# Reading a minibinder's interface with a GAF domain

The target, from a GAF domain-containing protein: MMHDYQAMIDQLRESLNVDFIGLAMPSDLILQTDIHWRYVSGETNERYKKIELKKGKGVAGIVIKTGRDWIELDIESSSLQTHLFDFPIIRFEKLTNFIAVPLWKYNKVAAVLLIGNRSKRPFTLTMHEQLKTSIEQGLGAFYRKDVINSVKA

The starting design, a 90-residue minibinder: EIITFSASYFNSPAFRSLLSSVFEEIKKENSSLTPKELAREFADRLFKQAKGKEGEDALIFAGILFLSEEGLYSDDILDAYLDVFDERDQ

Modelled complex:
């Protein structure tokens, strides 16, 4: 049915106590490309609306391409720091860390959920476990690949 | 050799130096590799460093960022790189 993704990520942002959440989706599900940040929570401006990514480009495009969780506990100490122009969501929202995970629909990566902070306090791997627990049953119509049961079908 | 990985290690300056030395060693050993062949060989050497899925993911992303820094960031190069990990992740 219809899902209120804005309400879902607002609630998730509060329960995880993070500065920013974004939910990106490809508009071309067959090619998994033309990716936009469809819903955001905790944004500081509207520049995220201008982001258009191809598969394999930007945070969302690389997560879609890899189908793997991307964890950057501290961007300042990461090689990602030298590539910030290639990662506009990080630059526009001034994120100091992030965790971005793929979400599945129809046996394909169909969305990317990003959480991030702006503080000097780095994420820990505990935050990744908290995120995984919060979405282990999925998010709206999307699911995590490793969760297979009749409830998700 | 006992290898333990964490996301913080793969973002460290020490690991970036390791990536650079591996990459330069490959180029010294075979200066005629195509960009795709270079990315595949790079991935093959990185896979030998990986243990566990979580550590492997962090290593994979660190390698992608390194290749991008070297100008090796096209879709077909990324496919060649990722194929190594997807084929051997089983």
């Amino acid at each position: 049915m219809m899902h209120d993704y804005q309400a879902m990520i607002d609630q998730l942002r509060e329960s995880l106590n993070v500065d920013f959440i974004g939910l990106a989706m490809p508009s071309d599900l067959i090619l998994q490309t033309d990716i936009h940040w469809r819903y955001v929570s905790g944004e500081t401006n509207e520049r995220y609306k201008k982001i258009e990514l191809k598969k394999g480009k930007g945070v969302a495009g690389i997560v879609i391409k890899t189908g793997r969780d991307w964890i950057e506990l501290d961007i300042e100490s990461s090689s990602l720091q030298t590539h910030l122009f290639d990662f506009p969501i990080i630059r526009f929202e001034k994120l100091t860390n992030f965790i971005a995970v793929p979400l599945w629909k129809y046996n394909k990566v169909a969305a990317v959920l990003l959480i991030g902070n702006r503080s000097k306090r780095p994420f820990t791997l505990t935050m990744h476990e908290q995120l995984k627990t919060s979405i282990e049953q999925g998010l709206g119509a999307f699911y995590r690949k490793d969760v297979i049961n009749s409830v998700k079908a | 050799e006992i290898i333990t990985f964490s996301a913080s290690y793969f973002n460290s300056p020490a690991f970036r130096s390791l990536l650079s030395s591996v990459f330069e060693e490959i180029k010294k050993e075979n200066s005629s590799l195509t960009p795709k062949e270079l990315a595949r060989e790079f991935a093959d050497r990185l896979f030998k460093q990986a243990k566990g899925k979580e550590g492997e993911d962090a290593l994979i992303f660190a390698g992608i960022l390194f290749l991008s820094e070297e100008g090796l960031y096209s879709d077909d190069i990324l496919d060649a790189y990722l194929d190594v990990f997807d084929e051997r992740d089983q």

The site combines hydrophobic target residues (I62, W70, L80, F87) with polar and charged ones (K65, T66, R68, H83). Binder helix 4 lies across the hydrophobic group, helix 5 faces target K65 and R68, and helices 1 and 2 reach target E72, L73, S78 and S79.

All structures and binding outcomes here are computed, not measured. Each variant makes substitutions in the template, the best binder so far.

## 1. L82N

Binder L82, in helix 5, rests against target K65 and T66. Can a polar asparagine take its place?

Prediction: Binding is expected to suffer greatly, and no reliable bound structure emerges. Leucine probably covers the nonpolar parts of these target side chains, which a small amide would do poorly.

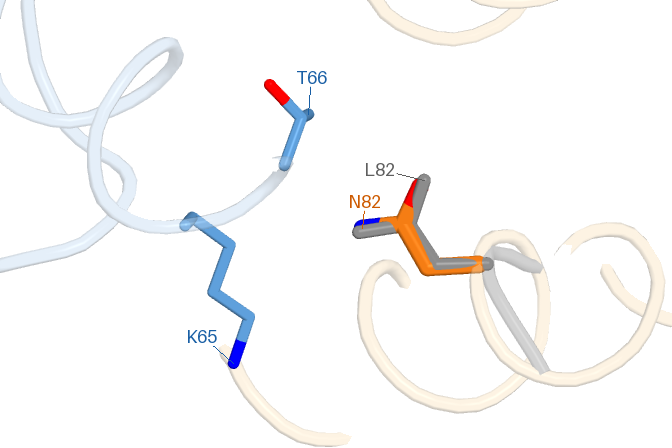
L82N overlaid on the template's pose near target K65 and T66, with the old side chain gray, the new one orange and target residues blue. Only one of the repeated predictions is pictured each time, with dashes for its possible hydrogen bonds; only those that persist from model to model count as bonds in the text.

## 2. L65H

Binder L65, in helix 4, nestles among target W70, L80 and F87. How does histidine fare there?

Prediction: The substitution is predicted to impair binding severely, leaving the binder's placement uncertain. A polar, rigid ring likely suits this hydrophobic patch less well than leucine does.

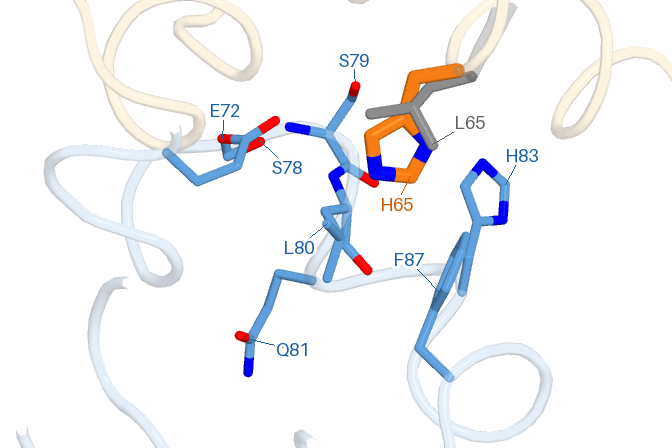
L65H overlaid on the template's pose near target L80, H83 and F87.

## 3. D79Q

Binder D79, in helix 5, forms a salt bridge with target K65. What happens when the charge gives way to a longer, neutral amide?

Prediction: Predicted affinity increases, and D79Q enters the template. Q79 both hydrogen-bonds to the lysine and lies against it. Binder L78 now meets that lysine too, although binder Y73 loses its hydrogen bond to the target G56 backbone. Covering the lysine's hydrocarbon stem may be worth more than the original charge pair.

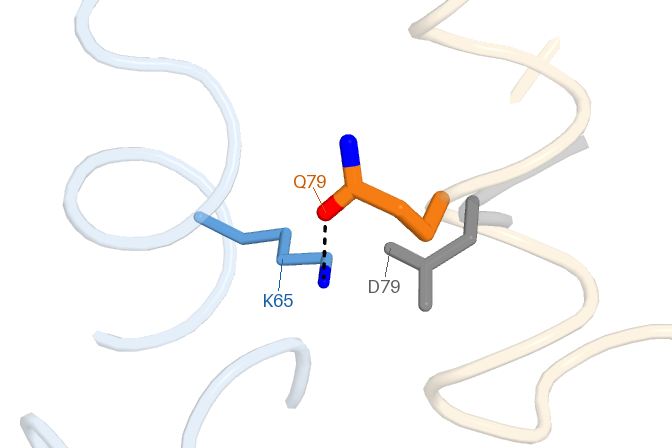
D79Q beside target K65.

## 4. F61I

Binder F61, in helix 4, spans target I62, T66, R68, D69 and W70. Is isoleucine an adequate replacement?

Prediction: The variant is predicted to bind worse. I61 retains only target I62 and W70, and the binder shifts. Binder N11 gains hydrogen bonds, but binder L65 leaves target L80 and binder L78 leaves target K65. The ring's breadth seems to help seat the helix.

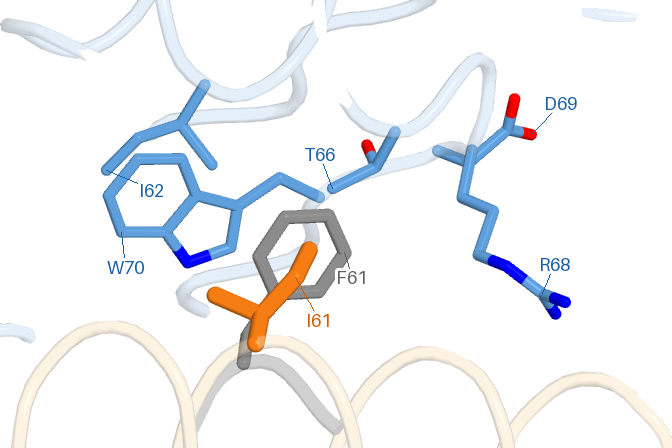
F61I among target I62, T66, R68, D69 and W70.

## 5. R16N/Y73K

Binder R16, in helix 2, touches target S79. Binder Y73, in a loop, leans on target K57 and hydrogen-bonds to it through its own backbone. What follows from changing both?

Prediction: The pair is predicted to destabilize the complex greatly, and no dependable pose remains. A lysine next to target K57 could be repelled, but the two substitutions' effects cannot be separated.

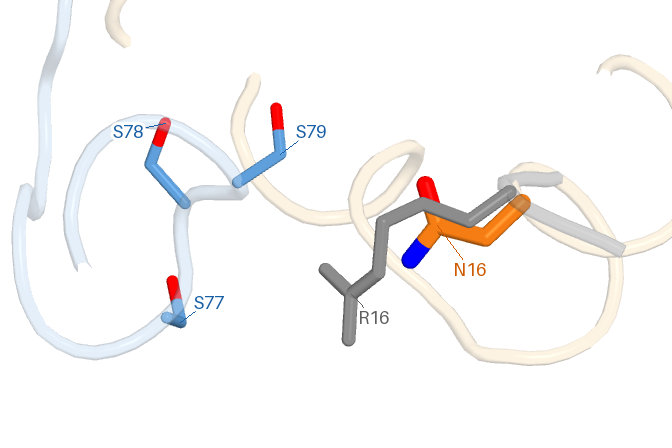
R16N overlaid on the template's pose near target S77, S78 and S79.

## 6. E69R

Binder E69, in helix 4, lies against target H83. Does reversing its charge matter?

Prediction: Predicted binding is essentially unchanged, so the template stays. R69 still touches the histidine, while binder R16 loses target S79. The contact at position 69 may depend more on a long side chain than on its charge.

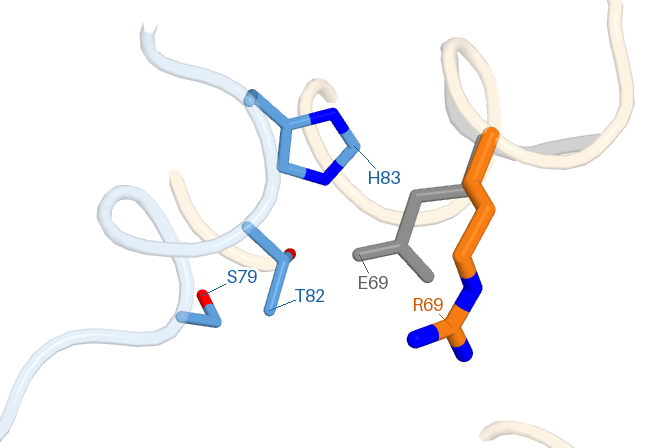
E69R near target S79, T82 and H83.

## 7. L78F

Binder L78, in helix 5, sits against target K65. What does a larger hydrophobic side chain do here?

Prediction: Predicted affinity decreases sharply, with no trustworthy docking arrangement. The position may require leucine's particular shape, either against the target or within the binder's own fold.

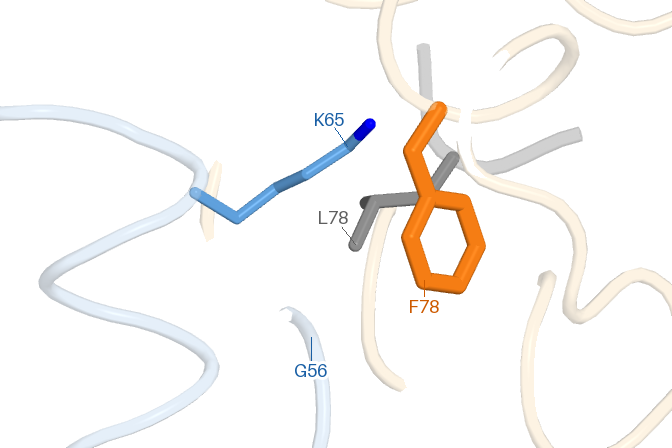
L78F near target G56 and K65.

## 8. L65Q

Binder L65 contacts target W70, L80 and F87. Can a flexible glutamine serve in this spot?

Prediction: Glutamine is expected to hurt binding and is not kept. It holds target W70 and L80 and adds a hydrogen bond to target H83, but loses target F87. The new bond apparently does not repay the cost of putting an amide in hydrophobic surroundings.

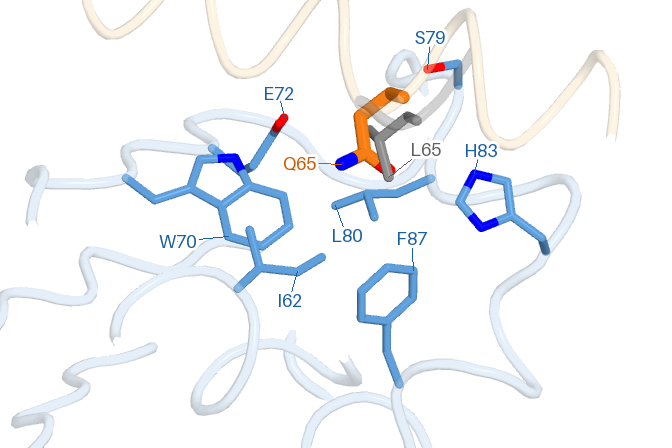
L65Q among target W70, L80, H83 and F87.

## 9. R16Q/L78V

Binder R16 meets target S79, and binder L78 meets target K65. How does the complex respond when both are shortened?

Prediction: This variant is predicted to bind far worse, and its pose is unresolved. Valine may be too short for leucine's role, consistent with a shape requirement at position 78, but R16Q could also contribute.

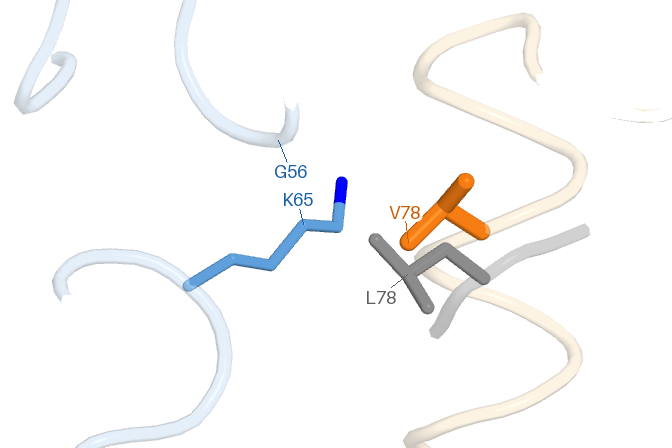
L78V near target G56 and K65.

## 10. P13K

Binder P13, in helix 2, has no persistent contact with the target. Can a lysine there make a difference?

Prediction: P13K is predicted to improve binding and joins the template. K13 makes no persistent contact either, though binder E69 gains a hydrogen bond to target T82. The contacts do not clearly explain the gain; replacing proline may adjust the local backbone.

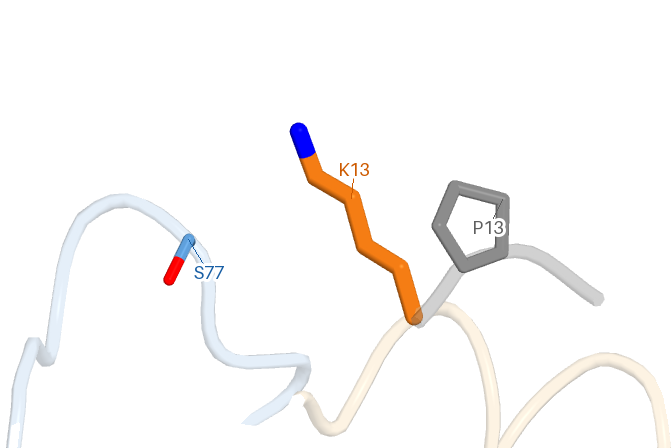
P13K near target S77.

## 11. V84A

Binder V84, in helix 5, makes no steady contact with the target. What comes of trimming it to alanine?

Prediction: The change is predicted to destabilize the complex, so valine stays. A84 is also out of contact, and the bond from binder E69 to target T82 disappears. The cause is unclear, though valine may support the binder's own packing.

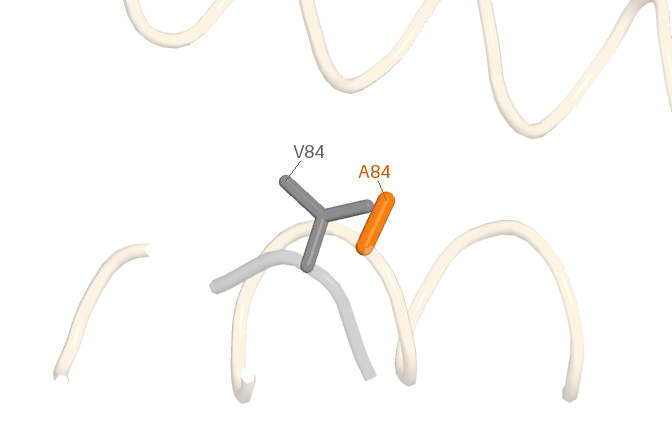
V84A, with no target residue close enough to be drawn.

## 12. L82I

Binder L82 covers part of target K65 and T66. Does the position distinguish leucine from its isomer?

Prediction: Predicted affinity holds about level, and the template keeps leucine. I82 preserves the same contacts, although binder E69 loses its bond to target T82. Set beside L82N, this suggests that hydrophobic character matters more here than exact branching.

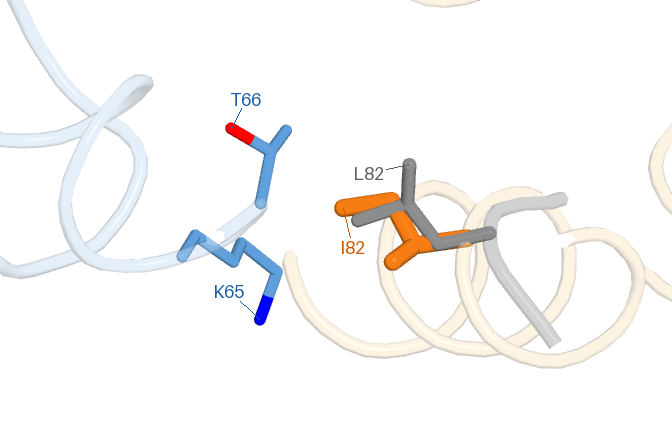
L82I against target K65 and T66.

## 13. R16E

In the current template, binder R16 has no lasting target contact. What is the effect of an acid in its place?

Prediction: No appreciable change in binding is expected, and arginine remains. E16 only grazes target S79. This tolerance casts suspicion on Y73K and L78V in the earlier pairs, without isolating either.

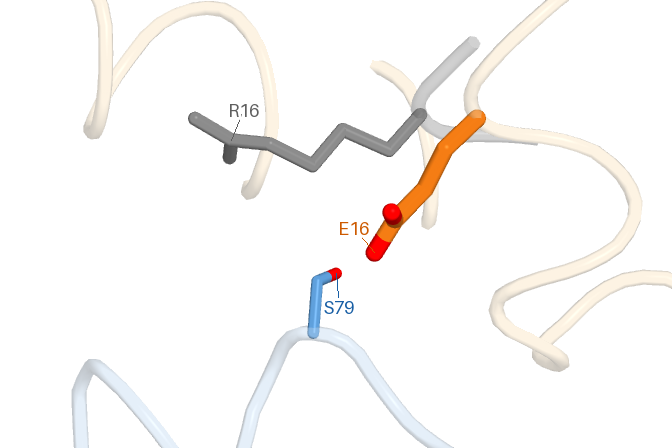
R16E near target S79.

## 14. L65F/D75Y

Binder L65 sits among target W70, L80 and F87, while binder D75, in helix 5, forms a salt bridge with target K65. How do aromatic rings at both positions fare?

Prediction: Together they are predicted to impair binding heavily, and no credible bound pose is found. Phenylalanine may crowd the patch, and tyrosine cannot form the salt bridge. Either or both could be responsible.

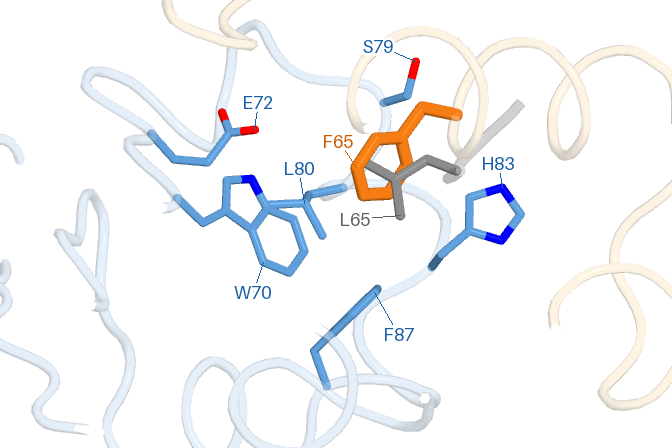
L65F near target W70, L80, H83 and F87.

## 15. E54K

Binder E54 lies in a loop and has no stable target contact in this template. Does switching it to a positive charge register?

Prediction: The variant is predicted to bind about as well as the template and is not adopted. K54 also makes no stable contact. Binder E69 again loses its bond to target T82, which suggests that this bond matters little.

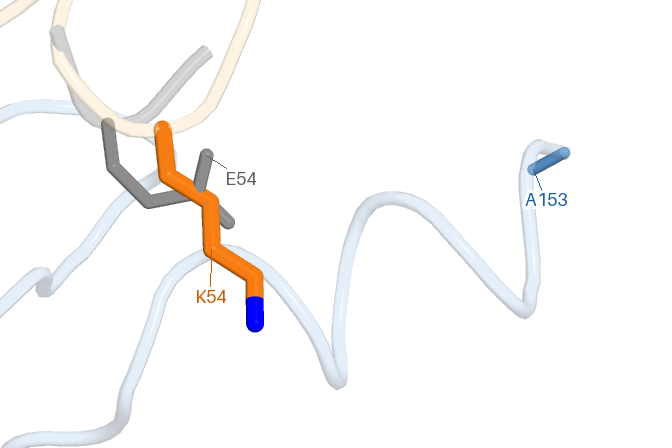
E54K near target A153.

## 16. E54K/S68M

Binder E54 lacks a steady partner, and binder S68, in helix 4, only brushes target H83. What if lysine at 54 is combined with methionine at 68?

Prediction: The pair is predicted to stabilize the complex, and both substitutions enter the template. M68 reaches target D86 and F87, while K54 stays out of contact. Binder T4 gains target L73, binder Y73 regains its bond to the target G56 backbone, and binder E69 loses its bond to target T82. Since E54K alone is neutral, methionine probably supplies the gain by extending the hydrophobic contact beside binder L65.

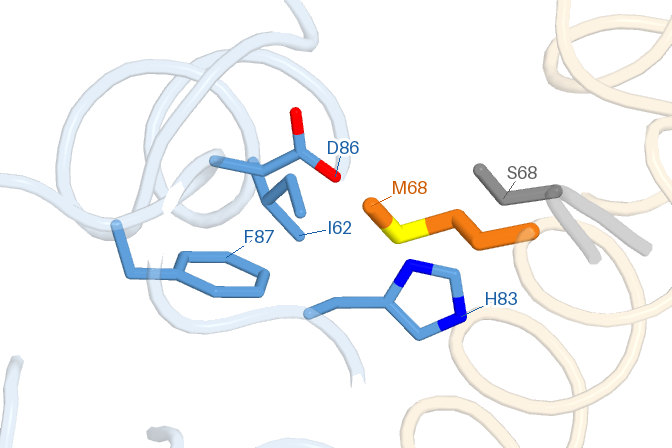
S68M near target I62, H83, D86 and F87.

## 17. Q79F

Binder Q79 lies along target K65 and hydrogen-bonds to it. What does a purely nonpolar ring do in its place?

Prediction: Predicted affinity decreases steeply. F79 contacts target G56 instead, and the binder shifts. New salt bridges join binder D75 to target K57 and binder D83 to target K65, but binder T4 and N11 lose their contacts with target L73, E72 and S78. Position 79 seems to need a polar tip for the lysine.

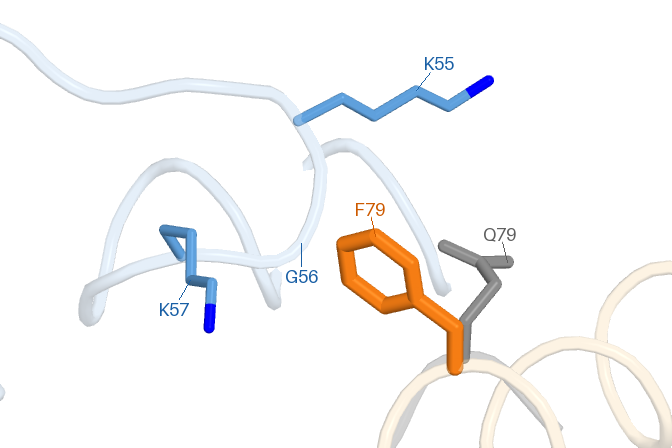
Q79F near target K55, G56 and K57, with the template binder overlaid on the new pose.

## 18. D75A/F85L

Binder D75 pairs with target K65, and binder F85, in helix 5, makes only glancing contact with target R68. What results from making both smaller?

Prediction: The pair is expected to hurt binding badly and is set aside. L85 settles against target R68, but A75 has no steady partner, and binder T4, N11 and R16 lose contacts. The missing salt bridge or altered packing within the binder could be the cause; neither substitution is tested alone.

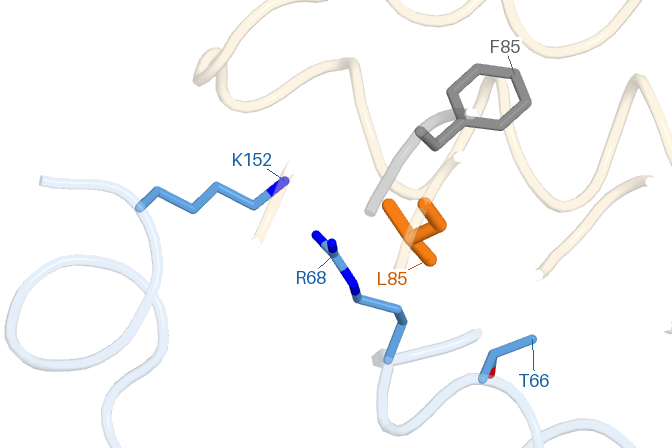
F85L near target T66, R68 and K152.

## What the target wants from a binder

The best design overall is variant 16, carrying P13K/E54K/S68M/D79Q. Its interface is confidently modelled, and it is predicted to bind far better than the starting design.

Its sequence: EIITFSASYFNSKAFRSLLSSVFEEIKKENSSLTPKELAREFADRLFKQAKGKKGEDALIFAGILFLMEEGLYSDDILQAYLDVFDERDQ

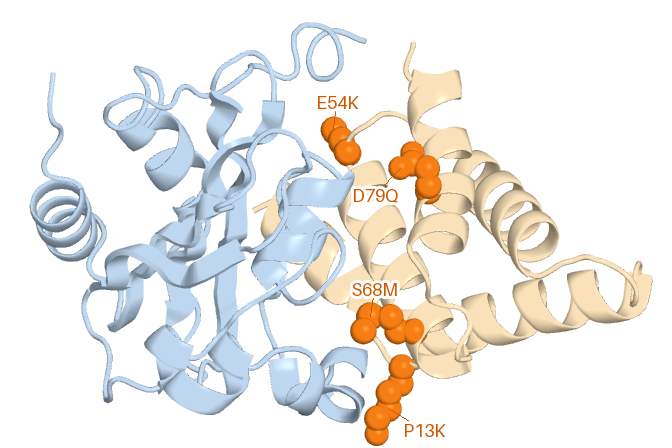
The final complex, with the target pale blue, the binder pale orange and the side chains that differ from the start as orange spheres.

The predictions favor a hydrophobic face on binder helix 4: a broad aromatic at 61 spanning target I62 to W70, leucine at 65 against target W70, L80 and F87, and methionine at 68 reaching target D86 and F87.

Around target K65, they favor binder leucine at 78, glutamine at 79, and leucine or isoleucine at 82. The best design also keeps binder D75 paired with that lysine, and binder E56, D57, D86 and D89 paired with target R68, though none of these acids is tested alone. Away from direct contact, lysine is preferred to proline at binder position 13, and valine to alanine at 84. Binder positions 16, 54 and 69 tolerate charge reversal.

The predictions argue against polar side chains at binder positions 65 and 82, isoleucine in place of the ring at 61, and phenylalanine at 78 or 79.